Q: The target is a GNAT family protein from Betaproteobacteria: MNIRRLLVSDAPAVQALRLAGLLEAPTAFGSSHEEEKDWPTSVVATLLQHGVDLAFFGAFRAQSLIGAVAFDRERVTHRSHKGLIWGMYVLPDYRSMGVARALLAHLLAFAADVPGVRQLNATVNSGNAIALRLFESFGFRAFGVEPDAMFIAGQFHSETHLCLHLSSTSTR

The starting binder is a nanobody, numbered sequentially along its chain: QVQLQESGGGLVQAGGSLRLSCAASGNTYRLLVMGWYRQAPGKEREFVAAIDWDGQTNYADSVKGRFTISRDNAKNTVYLQMNSLKPEDTAVYYCASHFGGYWGQGTQVTVSS

A: The structures and binding effects here are model predictions, so experiments might show something different.

Q: How do two binder changes, D to S at position 54 and N to T at position 58, look for binding?

A: Promising: predicted binding improves. In CDR2, S54 gives up a hydrogen bond to target H50 but removes a negative charge near target D53. T58 trades a hydrogen bond to target S42 for contact with V43. Binder W53 also gains contact with target H50, and binder Q56 hydrogen-bonds to target Q49. Less repulsion or better nonpolar contact could explain the gain. This becomes the template, the best design so far, on which further changes are made.

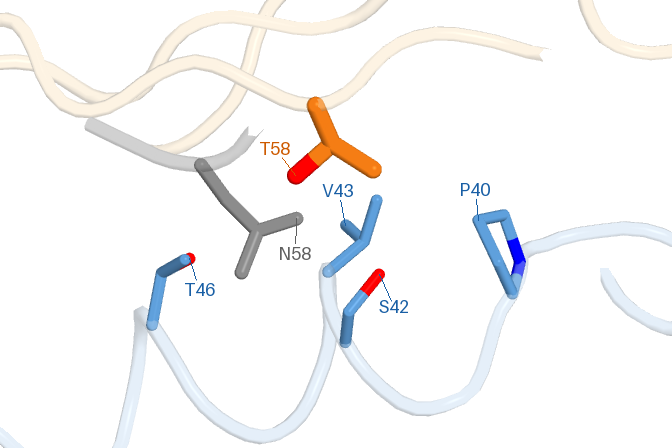
N to T at binder position 58, with the old side chain gray, the new one orange, and target P40, S42, V43 and T46 blue. These views use one predicted model apiece and draw its polar contacts as dashes; the discussion ignores those that don't recur across predictions.

Q: So if I introduce W to R at position 53, does binding go down?

A: Yes, it is predicted to drop, so W53 stays. The tryptophan lies against target H50 and R75. Arginine forms a salt bridge with target D72, but loses H50 and puts its positive charge beside R75. A neutral ring probably suits that neighbor better.

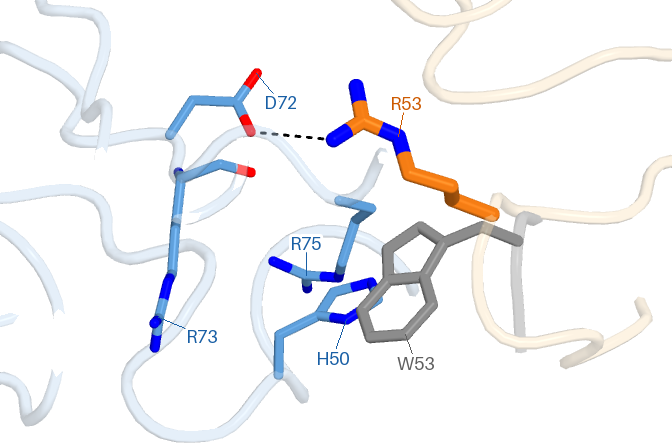
W to R at position 53, with target H50, D72 and R75.

Q: Up, down, or flat: how does D to Q at position 52, with W to F at position 53, affect binding?

A: Down, in the prediction, and neither is kept. Binder D52 only grazes target T46 and H50, whereas glutamine hydrogen-bonds to T46. Phenylalanine keeps the tryptophan's contact with target R75 but loses H50. The smaller ring may cost more than the new bonds return, though either change could be responsible.

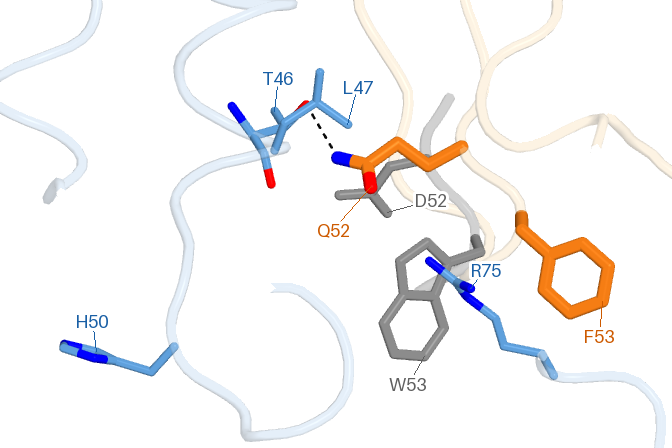
D to Q at position 52 and W to F at position 53, with target T46, H50 and R75.

Q: How do L to Y at position 32, T to F at position 58 and F to S at position 99 look together?

A: Very poor; predicted binding deteriorates sharply, and the template stands. There, binder L32 meets target L47 and R75, binder T58 meets target V43, and binder F99 meets target R18, L47 and W86. The variant cannot be placed reliably, so crowding by the new rings, or lost nonpolar contact at 99, is only a guess.

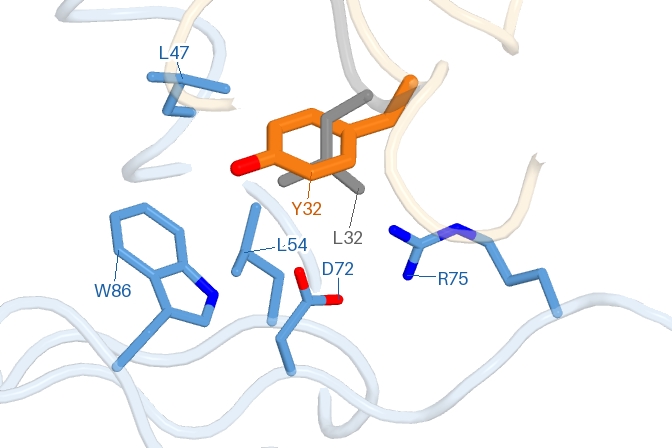
L to Y at position 32, with target L47, D72, R75 and W86.

Q: If I pair L to Y at position 32 with G to R at position 101, does binding go down?

A: Yes, it is expected to drop steeply, and both are discarded. Tyrosine replaces the leucine against target L47 and R75, and arginine replaces a glycine that skims target S31 and E35. No dependable bound arrangement emerges. Both trials with Y32 fare badly, hinting at limited room, but neither isolates it.

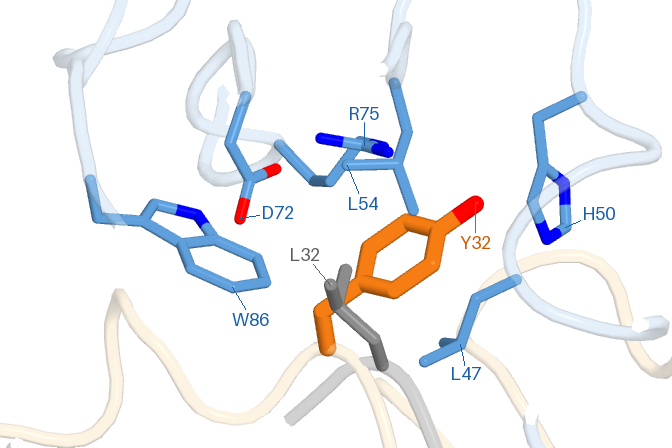
L to Y at position 32, with target L47, H50, L54 and R75.

Q: Up, down, or flat for V to L at position 33, D to T at position 52 and H to R at position 98?

A: Far down, by prediction, so the template is unchanged. In it, binder V33 touches target V43 and L47, binder H98 touches target W39 and V43, and binder D52 sits at the edge of target T46 and H50. The new contacts are too uncertain to read. Extra bulk or charge may suit this largely nonpolar patch poorly.

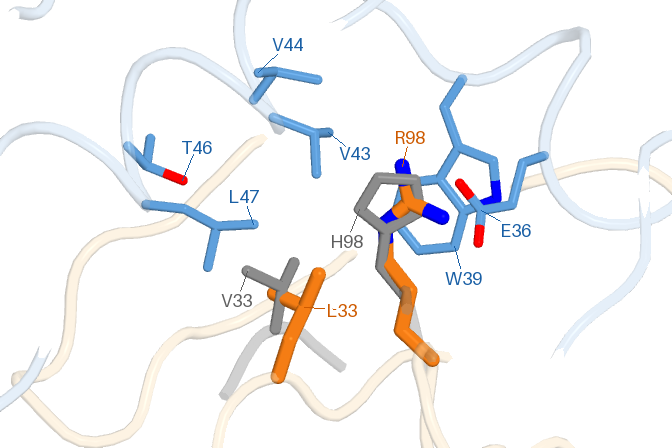
H to R at position 98 and V to L at position 33, with target W39, V43 and L47.

Q: How do R to N at position 30 and G to S at position 35 look for binding?

A: Poor; modelled binding deteriorates, and neither carries forward. In CDR1, the long R30 side chain rests on target L84, which asparagine hardly reaches. Binder position 35 has no consistent target contact either way. Lost reach is a plausible cause, though serine could act indirectly.

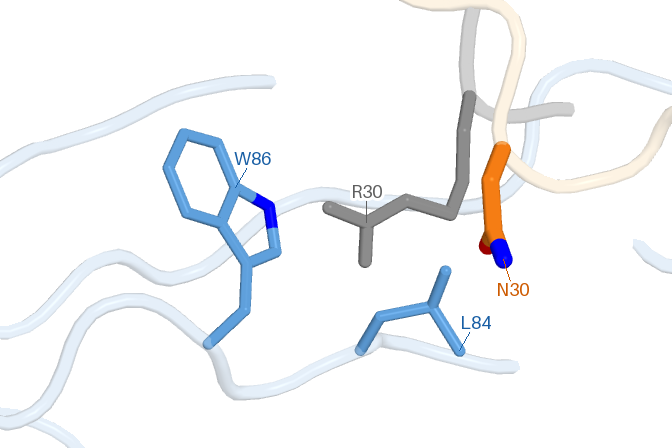
R to N at position 30, with target L84 and W86.

Q: So if I introduce T to R at position 58, does binding go down?

A: Yes, computed binding drops, so T58 remains. Threonine sits against target V43, while arginine contacts target T46 instead. A short, branched side chain seems to fit this helix face better than a long, charged one.

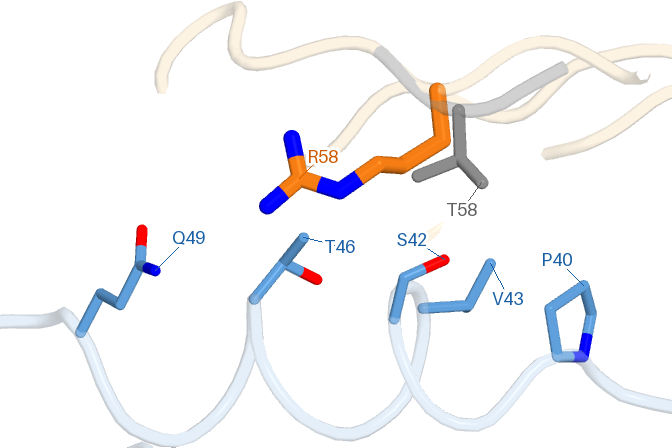
T to R at position 58, with target S42, V43 and T46.

Q: Up, down, or flat: how does G to R at position 100 affect binding?

A: Flat, as modelled, and the template keeps glycine. This CDR3 residue only brushes target S31, and arginine makes just glancing contact with target G30, S31 and W86. The added side chain apparently finds little to hold.

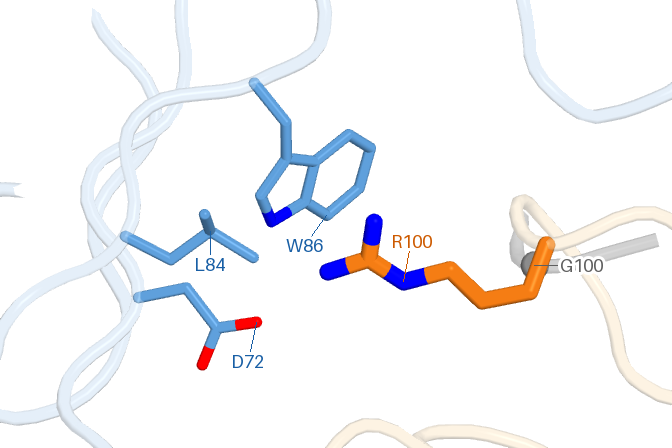
G to R at position 100, with target D72, L84 and W86.

Q: How do Y to S at position 29, F to L at position 99 and G to N at position 100 look?

A: Unremarkable, with predicted binding about the same, so none is adopted. Binder Y29 lies against target E74 and R79, whereas serine hydrogen-bonds to E74 and touches target V76. Leucine keeps the phenylalanine's contacts with target R18, L47 and W86 and adds W39. Asparagine loses the glycine's faint touch on target S31. These exchanges may be neutral or may cancel.

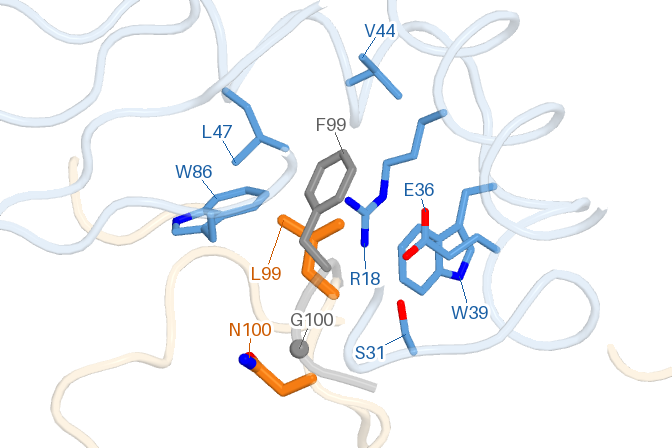
F to L at position 99 and G to N at position 100, with target R18, S31, W39, L47 and W86.

Q: If I introduce S to D at position 54 and T to V at position 58, does binding go down?

A: No, it is predicted to hold steady, and the template stays. Aspartate regains its hydrogen bond to target H50, and valine, shaped much like threonine, touches target S42 as well as V43. Meanwhile binder R30 loses target L84 and binder W53 loses target H50, perhaps offsetting those gains.

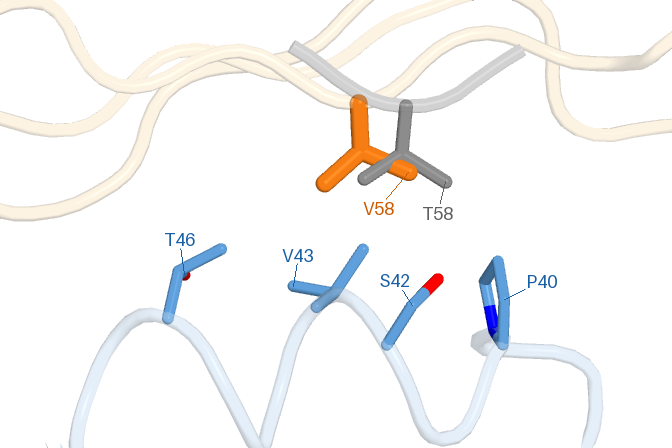
T to V at position 58, with target P40, S42, V43 and T46.

Q: Up, down, or flat for G to Y at position 101?

A: Sharply down in the prediction, so glycine stays. It lies just within reach of target S31 and E35, and the tyrosine variant has no trustworthy placement to compare. The ring may not fit here, or CDR3 may need glycine's backbone flexibility.

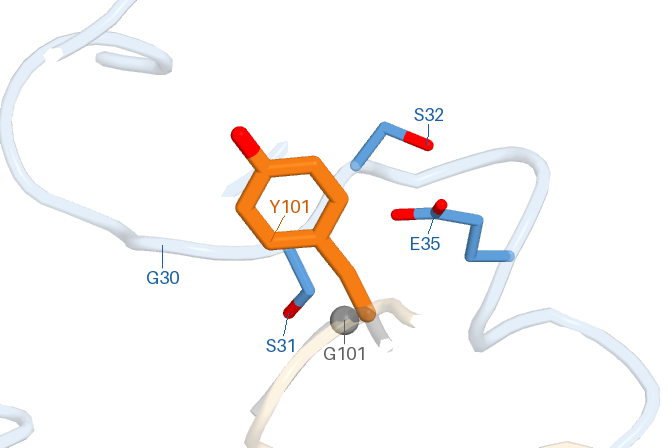
G to Y at position 101, with target G30, S31, S32 and E35.

Q: How does H to Y at position 98 look for binding?

A: Promising: computed binding improves, and Y98 joins the template. Histidine contacts target W39 and V43, while tyrosine spans target E36, W39, V44 and L47. The larger ring probably fills this mostly nonpolar patch more completely. In the binder's framework, Y37 also gains a hydrogen bond to the backbone of target D38.

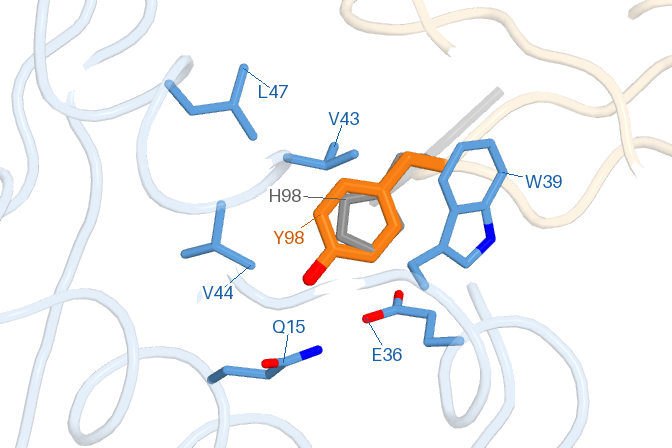
H to Y at position 98, with target E36, W39, V43, V44 and L47.

Q: So if I introduce D to S at position 52, does binding go down?

A: No, it is predicted to go up, and S52 is kept. In the current template, aspartate hydrogen-bonds to target H50. Serine settles against target T46 instead, and binder S54 takes over bonding to H50. Binder L32 shifts from target W86 to L47 and L54, although binder V33 loses target V43. A small, uncharged residue may let CDR2 sit more comfortably against the helix.

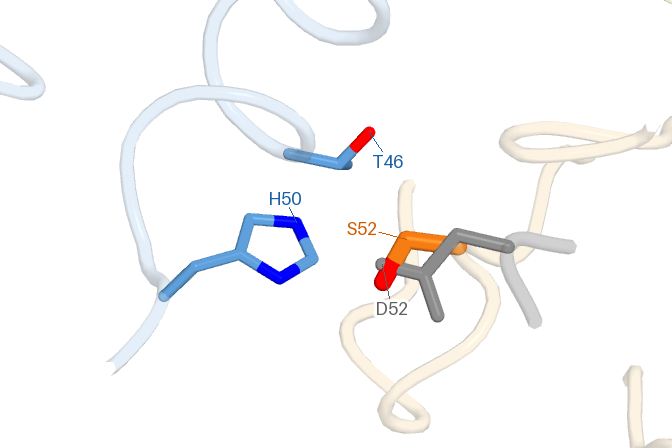
D to S at position 52, with target T46 and H50.

Q: Up, down, or flat for A to M at position 50 with A to Y at position 96?

A: Far down, as computed, so both alanines remain. Binder A50 lightly touches target W39 and V43, and binder A96 sits directly against W39. The variant has no credible bound structure. Larger side chains plausibly take the space that W39 needs, though their separate effects are unknown.

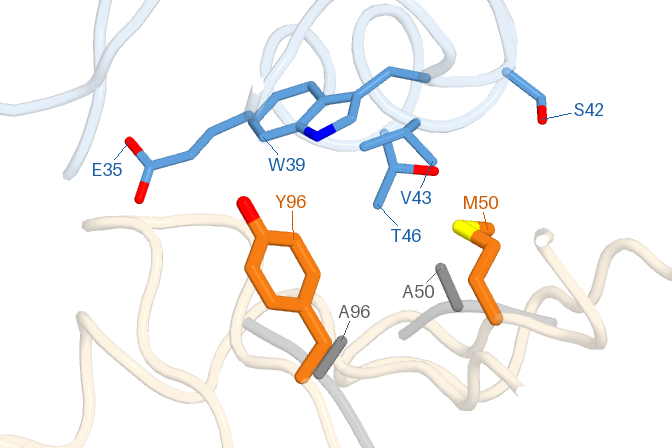
A to M at position 50 and A to Y at position 96, with target W39, V43 and T46.

Q: How do Y to S at position 29, Q to N at position 56 and F to L at position 99 look?

A: Promising: modelled binding improves, and all three enter the template. Binder Y29 only grazes target R75 by now, whereas S29 makes a backbone hydrogen bond to it. Asparagine keeps the glutamine's contacts with target T46 and Q49 and adds a hydrogen bond to the T46 backbone. Leucine retains target R18 and W86 but loses L47. S29 and L99 also appear in an earlier flat trial, but its template and third change differ, so N56 cannot take sole credit.

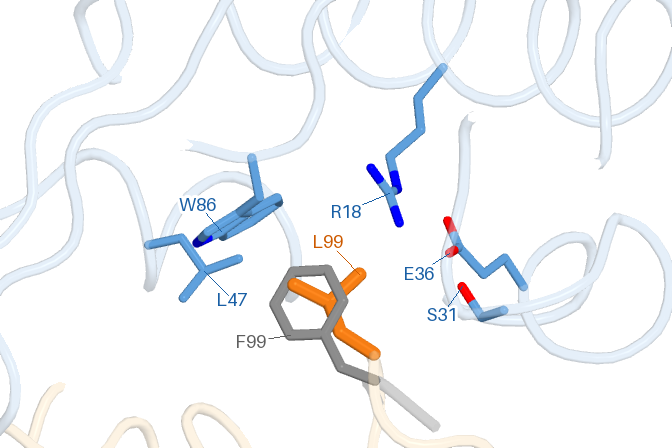
F to L at position 99, with target R18, L47 and W86.

Q: If I introduce N to L at position 56 and G to Y at position 101, does binding go down?

A: Yes, it is expected to drop, and neither is kept. Leucine still touches target T46 and Q49, but its side chain cannot hydrogen-bond to the T46 backbone. Tyrosine makes fuller contact with target E35 than glycine does, yet binder S29, L32 and S52 lose their links to target R75, D72 and T46, respectively. Y101 alone does badly on an earlier template, so leucine need not be the cause.

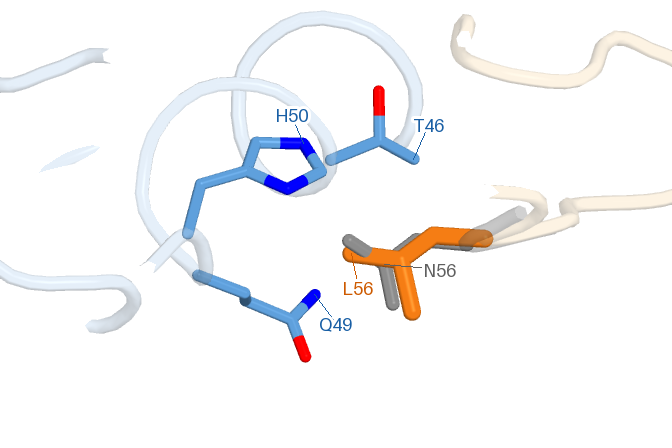
N to L at position 56, with target T46, Q49 and H50.

Q: Which design is best overall?

A: The current template, which carries S29, S52, S54, N56, T58, Y98 and L99. Its interface is modelled with confidence, and it is predicted to bind far better than the starting design: QVQLQESGGGLVQAGGSLRLSCAASGNTSRLLVMGWYRQAPGKEREFVAAISWSGNTTYADSVKGRFTISRDNAKNTVYLQMNSLKPEDTAVYYCASYLGGYWGQGTQVTVSS

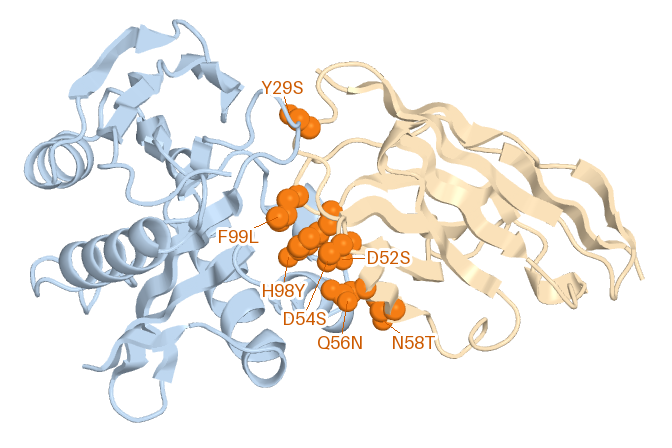
The whole final complex, with the target pale blue, the binder pale orange, and side chains that differ from the start as orange spheres.

Q: What does this target want from a binder?

A: The predictions favor nonpolar cover over target W39, V43 and L47, supplied by binder L32, V33, Y37, F47, A96 and a large aromatic residue, tyrosine, at 98. Leucine or phenylalanine at 99 covers target R18 and W86. Along the target's S42 to H50 stretch, they favor compact, uncharged CDR2 residues that can hydrogen-bond: S52, N56 and T58. Binder W53 against target R75 and the long binder R30 against target L84 appear worth keeping. Of the adopted changes, only Y98 and S52 show a predicted gain on their own.

The predictions disfavor arginine at binder positions 53 and 58, and tyrosine in place of G101. Less certainly, since those changes come in combinations, they also argue against extra bulk at 32, 50 and 96.